Q: Which surface of the target does the binder cover?

A: The target is a RidA family protein from Actinomycetota. The binder, a 67-residue minibinder, covers a mainly helical surface and a neighbouring loop. All structures and binding outcomes here are computed predictions, not measurements.

Q: The target sequence is: MGEIAVSRRSGSRVFSGGVWEERYGYARAVVAGPWVIVSGCTATVAGEVVHVGDAYRQSLTAFGVALDAIEKAGLSREDVVRVRYFVVDDDHYDEVGRAHAEVFGEVRPTCTGVRVAGLIDPRMLVEAEIEAYRESGRECPQ

The starting binder is: GKMLEELKEYLKKEYPSITEEQAEEVAKEYLEIAEQVGITDVEEVVKVIANELADFYVNVKFGIVRN

Folding the sequences together gives this model.
Amino acid sequence: MGEIAVSRRSGSRVFSGGVWEERYGYARAVVAGPWVIVSGCTATVAGEVVHVGDAYRQSLTAFGVALDAIEKAGLSREDVVRVRYFVVDDDHYDEVGRAHAEVFGEVRPTCTGVRVAGLIDPRMLVEAEIEAYRESGRECPQ
Amino acid sequence: GKMLEELKEYLKKEYPSITEEQAEEVAKEYLEIAEQVGITDVEEVVKVIANELADFYVNVKFGIVRN
């Protein structure tokens, strides 16, 4: 299953156990000082793209996967300061925006959305990456 | 079904303040994802889906936190 791996060299790293992390040598998230930076997440659960054809539900799932990494790194949704997302069709901006408002409407991170030619799997309609910042005086849960 | 009720019991144990209706809503979401990825066992749904999505649906939808 997915594992959490922590590195002390340049910060802690979170791994989800996905095939792409090992294949291409990246982490789900990196803790770098007060920052937690999360790789692009999609609506992929247990190795399968879910909610095919539904950008709103794919956005919610992708945010959930990203927030799981944030929580494993010791922060929470309230610590998110930046969201960046990529859509494969202009019709998806509103659907991603609705999901973003639902998840982050009280947090109000910065947000950038752009259209791209495609994502690594054609069933993926949206990919999102997030960054969180640990405010002074907060510590990781033990 | 039986799997739905087992997932609701899991959620009520994990989140003591969750209502029956809220637990049903979250459990149905987990079951829909489980169907799409081919998981038919409640213990596996918990390990793979609930853990990957952490507190997401419960916290985002209802403001309820674990413990």
């Amino acid at each position: 299953m997915g594992e959490i791996a922590v590195s002390r060299r340049s910060g802690s790293r979170v791994f989800s156990g996905g095939v792409w992390e090992e294949r291409y040598g990246y982490a789900r998230a990196v803790v770098a000082g007060p920052w937690v930076i999360v790789s692009g997440c999609t609506a992929t659960v247990a190795g399968e793209v879910v909610h095919v054809g539904d950008a709103y539900r794919q956005s919610l799932t992708a945010f959930g996967v990203a927030l799981d990494a944030i929580e494993k790194a010791g922060l929470s949704r309230e610590d998110v300061v930046r969201v960046r997302y990529f859509v494969v069709d202009d019709d998806h901006y509103d659907e991603v925006g609705r999901a973003h408002a639902e998840v982050f409407g009280e947090v109000r991170p910065t947000c950038t959305g752009v259209r791209v030619a495609g994502l690594i799997d054609p069933r993926m309609l949206v990919e999102a990456e997030i960054e969180a910042y640990r405010e002074s005086g907060r510590e990781c849960p033990q | 079904g039986k799997m739905l009720e087992e997932l609701k019991e899991y959620l009520k144990k994990e989140y003591p303040s969750i209502t029956e209706e809220q637990a049903e809503e979250v459990a149905k979401e987990y079951l829909e994802i489980a169907e799409q990825v081919g998981i038919t066992d409640v213990e596996e749904v918990v390990k793979v889906i609930a853990n990957e999505l952490a507190d997401f649906y419960v916290n985002v939808k209802f403001g309820i936190v674990r413990n």

How does Y30L fare?

A: The modelled interaction gets much stronger, and this design becomes the parent, the best so far, on which changes are made. Neither tyrosine nor leucine at this position in the binder's second helix steadily touches the target. Elsewhere, binder Glu52 gains contact with target Val65 and Asp68, while a salt bridge and some packing disappear. The effect may be indirect, through how the binder's helices settle.

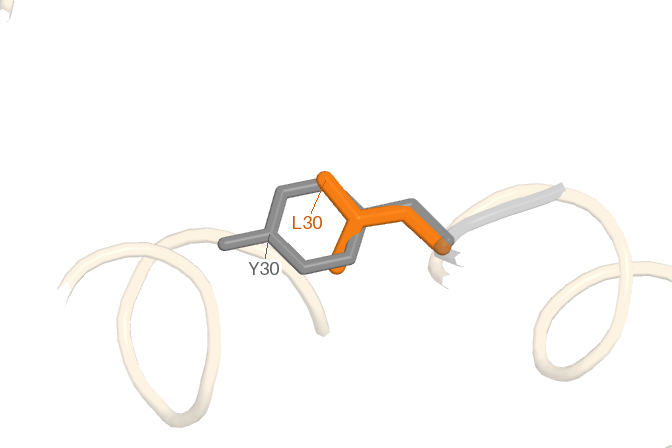
Close-up of Y30L, with no target residue near enough to draw; close-ups show old side chains in gray, new ones in orange and target residues in blue. Dashes in these pictures mark polar contacts in a single prediction; a bond that most other predictions lack is treated as absent in the text.

Q: What about L53I?

A: It ranks far worse. Leu53, in the binder's third helix, rests against target Gly64, whereas isoleucine makes no steady contact. Binder Gln36 also loses a hydrogen bond to target His51. Isoleucine branches closer to the backbone and probably fits this flat spot poorly.

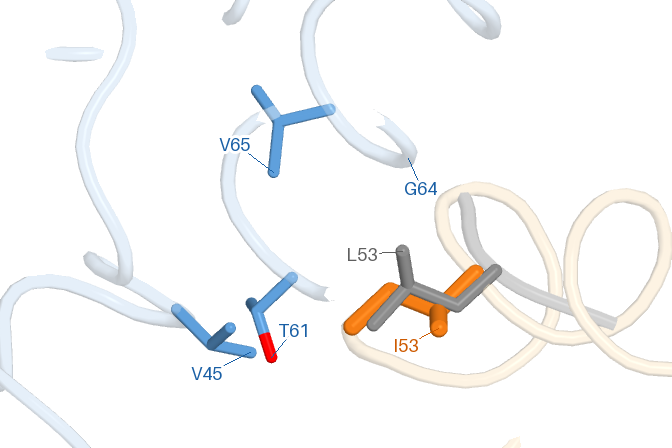
L53I with target Val45, Thr61, Gly64 and Val65.

Q: And E52Q?

A: The ranking hardly moves, so the parent stays. Glutamine still lies against target Asp68, without glutamate's like-charge pairing, but loses target Val65. The two effects may cancel.

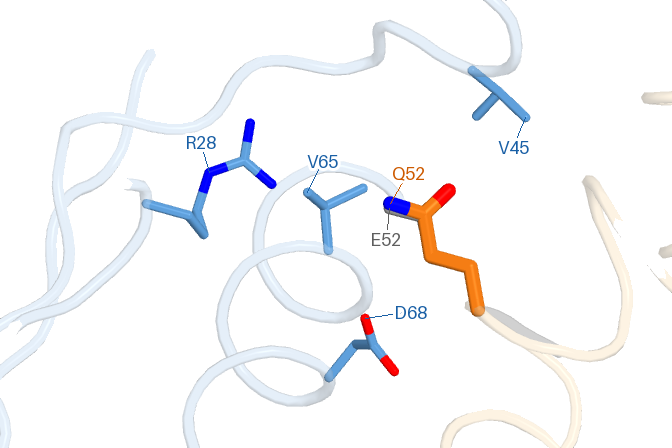
E52Q with target Arg28, Val45, Val65 and Asp68.

Q: What does E20D do?

A: The modelled interaction is essentially unchanged. Neither acid, in the binder's second helix, makes steady contact with the target.

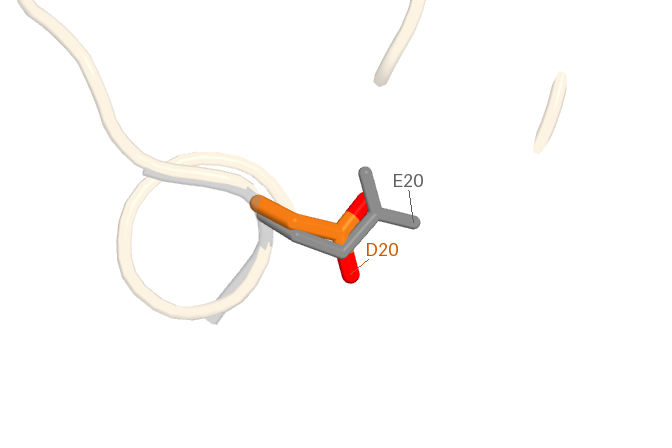
E20D, with no target residue in range.

Q: How about V48I, F56V and N59E together?

A: This is expected to be a much weaker binder. Binder Phe56 covers target Leu60, Phe63, Gly64, Leu67 and Val103, and valine retains only Gly64. Glu59 trades a hydrogen bond with target Arg77 for a salt bridge but sits near target Glu71, while Ile48 only grazes target Ala46. Uncovering the hydrophobic patch is a plausible cause, though the changes are not separated.

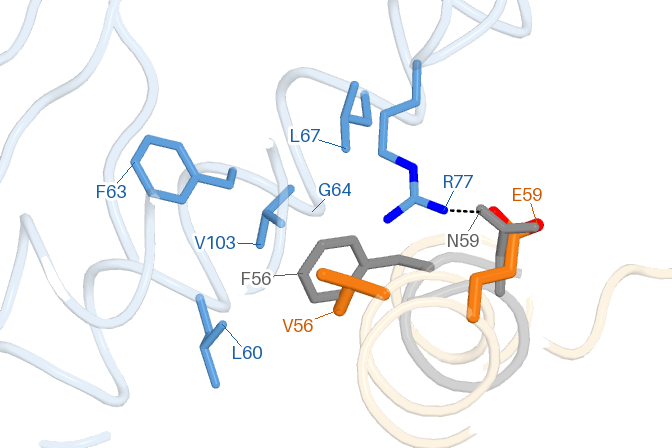
F56V and N59E with target Leu60, Phe63, Gly64, Leu67, Arg77 and Val103.

Q: What comes of E29L, E52G and V60M?

A: The design ranks far below the parent. Binder position 29 loses its salt bridge to target Arg57, and Gly52 gives up most packing on the target helix. Met60 keeps target Val103 but loses Arg77. Any of these could contribute.

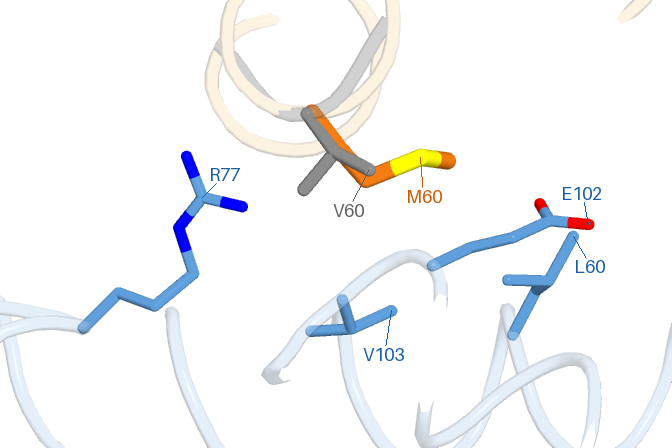
V60M with target Leu60, Arg77, Glu102 and Val103.

Q: And L53F, F56N and Y57F?

A: The modelled interaction weakens sharply. Binder Phe53 shifts from target Gly64 to Val45 and Val65, and position 57 loses a faint contact with target Thr61. Asn56 hydrogen-bonds to the backbone of target Gly64 and touches Leu67, but leaves Leu60, Phe63 and Val103. A small polar group is probably a poor substitute for the ring.

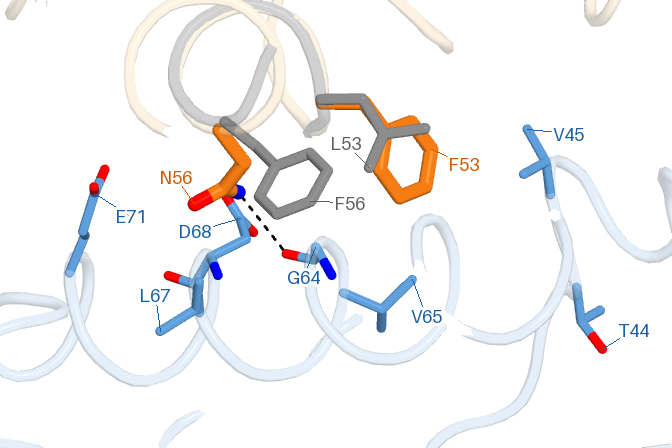
F56N and L53F with target residues including Val45, Gly64, Val65 and Leu67.

Q: What happens with V45L, V48E and F56I?

A: A much weaker binder is expected. Binder position 45 has no steady target contact either way, and Glu48 still meets target Ala46. Ile56 reaches only target Phe63 and Val103, and binder Leu53 loses target Gly64. Hydrophobicity alone may not suffice at position 56.

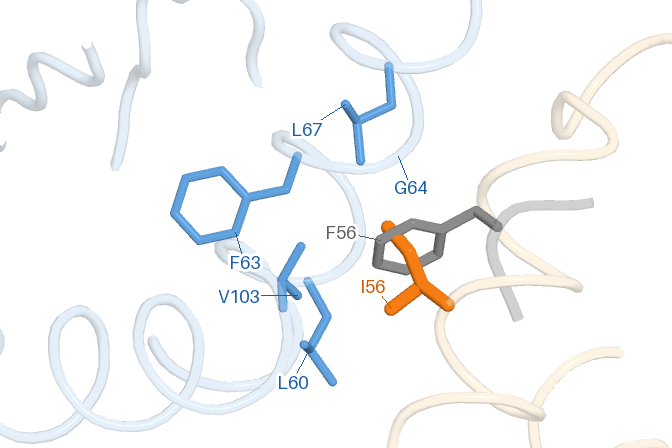
F56I with target Leu60, Phe63, Gly64, Leu67 and Val103.

Q: Does N51T matter?

A: It ranks about level with the parent. Both side chains merely brush target Asp68 from the binder's third helix.

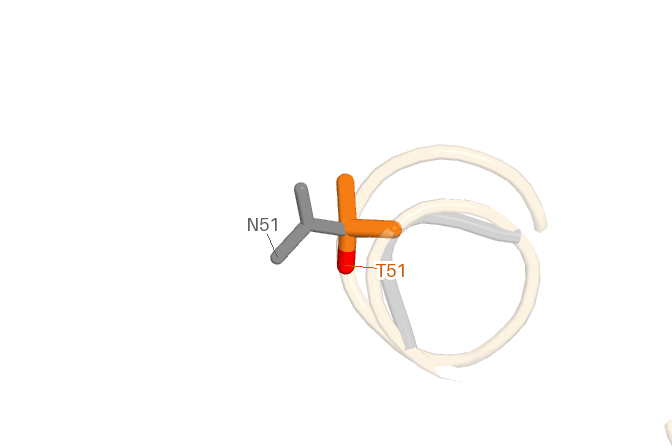
N51T, with no target residue close enough to show.

Q: What about E32Q, Q36G and V37I?

A: The modelled interaction gets much weaker. In the binder's second helix, Gln32 touches target His51 but has no salt bridge to Arg57. Gly36 loses the packing on target Val50 and His51, along with hydrogen bonds to the histidine's side chain and backbone. Ile37 keeps target Glu48 but loses Ala46. Together these losses probably loosen the hold on the loop.

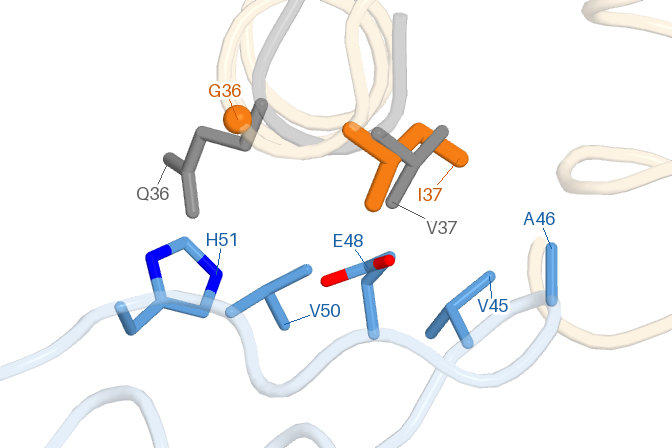
V37I and Q36G with target Val45, Ala46, Glu48, Val50 and His51.

Q: And K47E?

A: Predicted binding stays about the same. The charge reverses in the binder's third helix, but neither residue steadily touches the target.

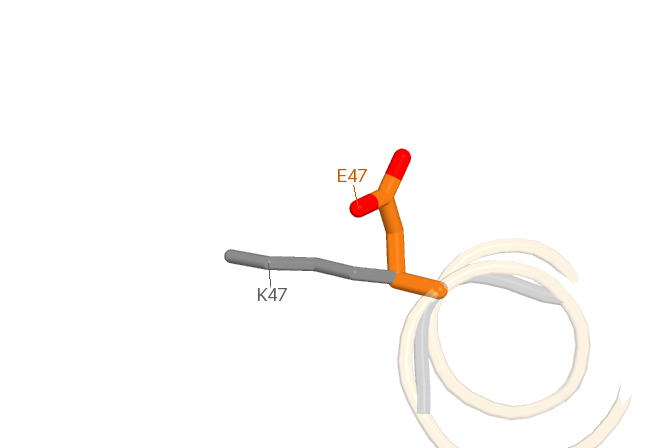
K47E, with no target residue nearby.

Q: How does D55K fare?

A: It ranks worse. Binder Asp55 sits near the like charge of target Glu71, and lysine replaces that with packing and a salt bridge. This looks favorable, so the contacts do not explain the decline.

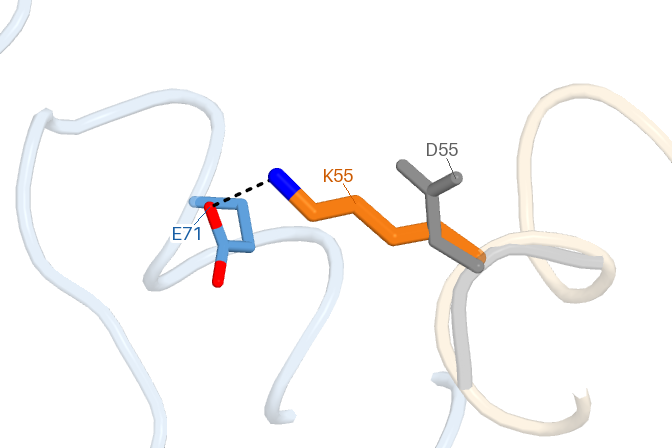
D55K with target Glu71.

Q: What about V48I alone?

A: The modelled interaction holds roughly steady, and the parent stays. Isoleucine packs against target Ala46 as valine does. This suggests that F56V, N59E or the combination causes the earlier drop.

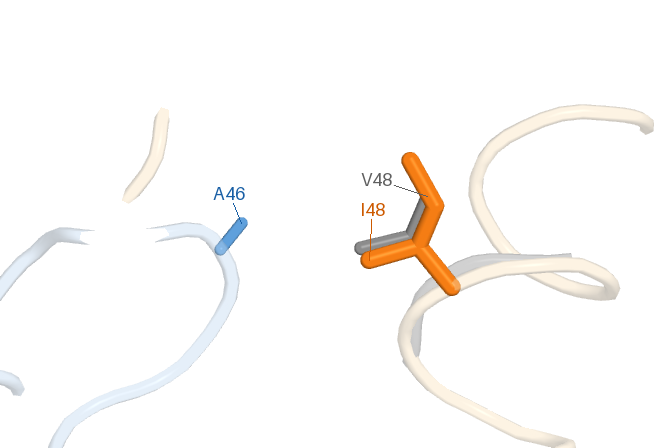
V48I with target Ala46.

Q: And P16G, V48K and E52Q together?

A: This is expected to be a stronger binder, and it becomes the parent. Binder loop position 16 makes no steady target contact before or after. Lys48 only skims target Val45 and Ala46, while Gln52 keeps target Asp68 without the repulsion but loses Val65. Binder Ile49 and Leu53 now pack on target Val45, which may help. E52Q alone is neutral, and no single change can take the credit.

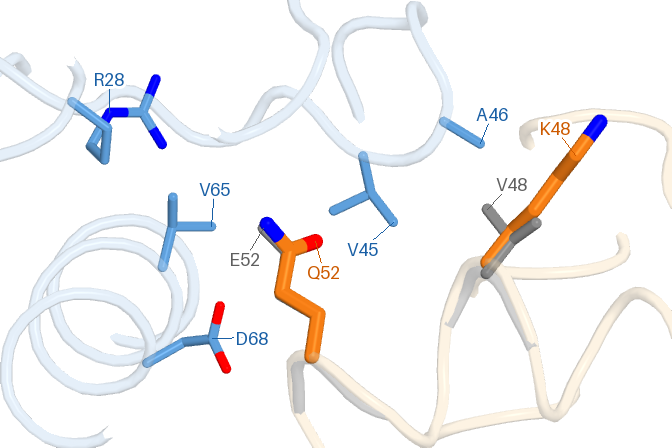
E52Q and V48K with target Arg28, Val45, Ala46, Val65 and Asp68.

Q: What do I49W, L53S and D55G do?

A: The design ranks far worse, and its placement on the target is too uncertain to read contacts. In the parent, Ile49 and Leu53 share target Val45, Leu53 meets Gly64, and Asp55 lies near Glu71. Bulky tryptophan and small serine might spoil that fit, and glycine might destabilize the helix.

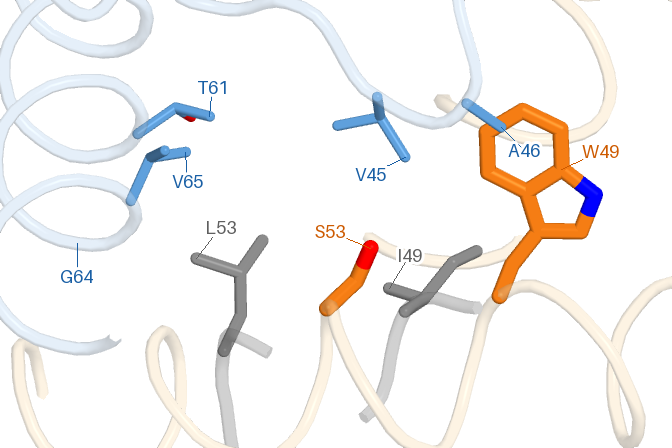
I49W and L53S with target Val45, Ala46, Thr61, Gly64 and Val65.

Q: How does N59Y fare?

A: The modelled interaction gets weaker. Tyrosine keeps the hydrogen bond to target Arg77 and adds packing there. However, binder Phe56 loses target Phe63, and binder Val60 loses target Arg77 and Val103. The larger ring may displace its neighbours.

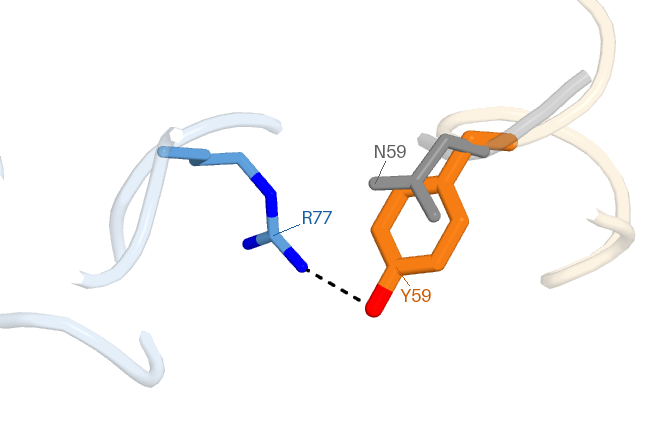
N59Y with target Arg77.

Q: Which design is best overall?

A: The one carrying Y30L, P16G, V48K and E52Q. It ranks far better than the start, with a confidently predicted interface.

Its sequence is: GKMLEELKEYLKKEYGSITEEQAEEVAKELLEIAEQVGITDVEEVVKKIANQLADFYVNVKFGIVRN

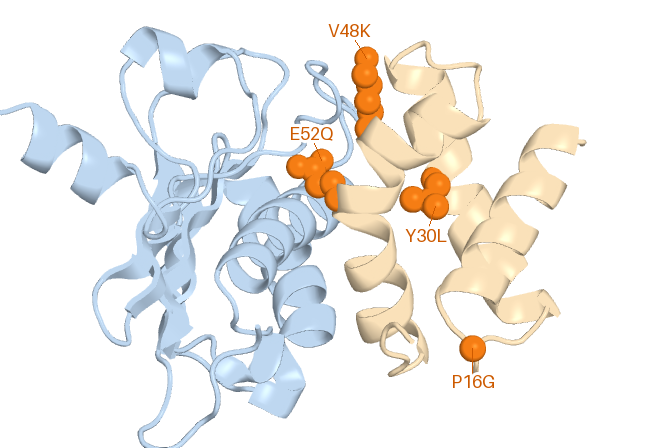
The final complex, with the target in pale blue, the binder in pale orange and side chains that differ from the start as orange spheres.

Q: What does this target want from a binder?

A: The predictions favor a broad aromatic ring at binder position 56, over target Leu60, Phe63, Gly64, Leu67 and Val103. Beside it, they favor leucine at 53 against target Gly64 and Val45, a compact hydrogen-bonding residue at 59 for target Arg77, and valine at 60 against target Arg77, Glu102 and Val103.

The best design also sets acids at 29 and 32 against target Arg57, and Gln36 against target Val50 and His51. Its aliphatic residues at 33, 37 and 49 cover the target loop around Val45 and Ala46. Support for these, and for positions 56 and 60, comes from contacts or combined changes only. Leucine is strongly preferred to tyrosine at 30, despite making no steady target contact.

The predictions argue against isoleucine at 53, lysine at 55, tyrosine at 59 and, less directly, smaller side chains at 56. An added salt bridge or contact does not by itself make a design rank better.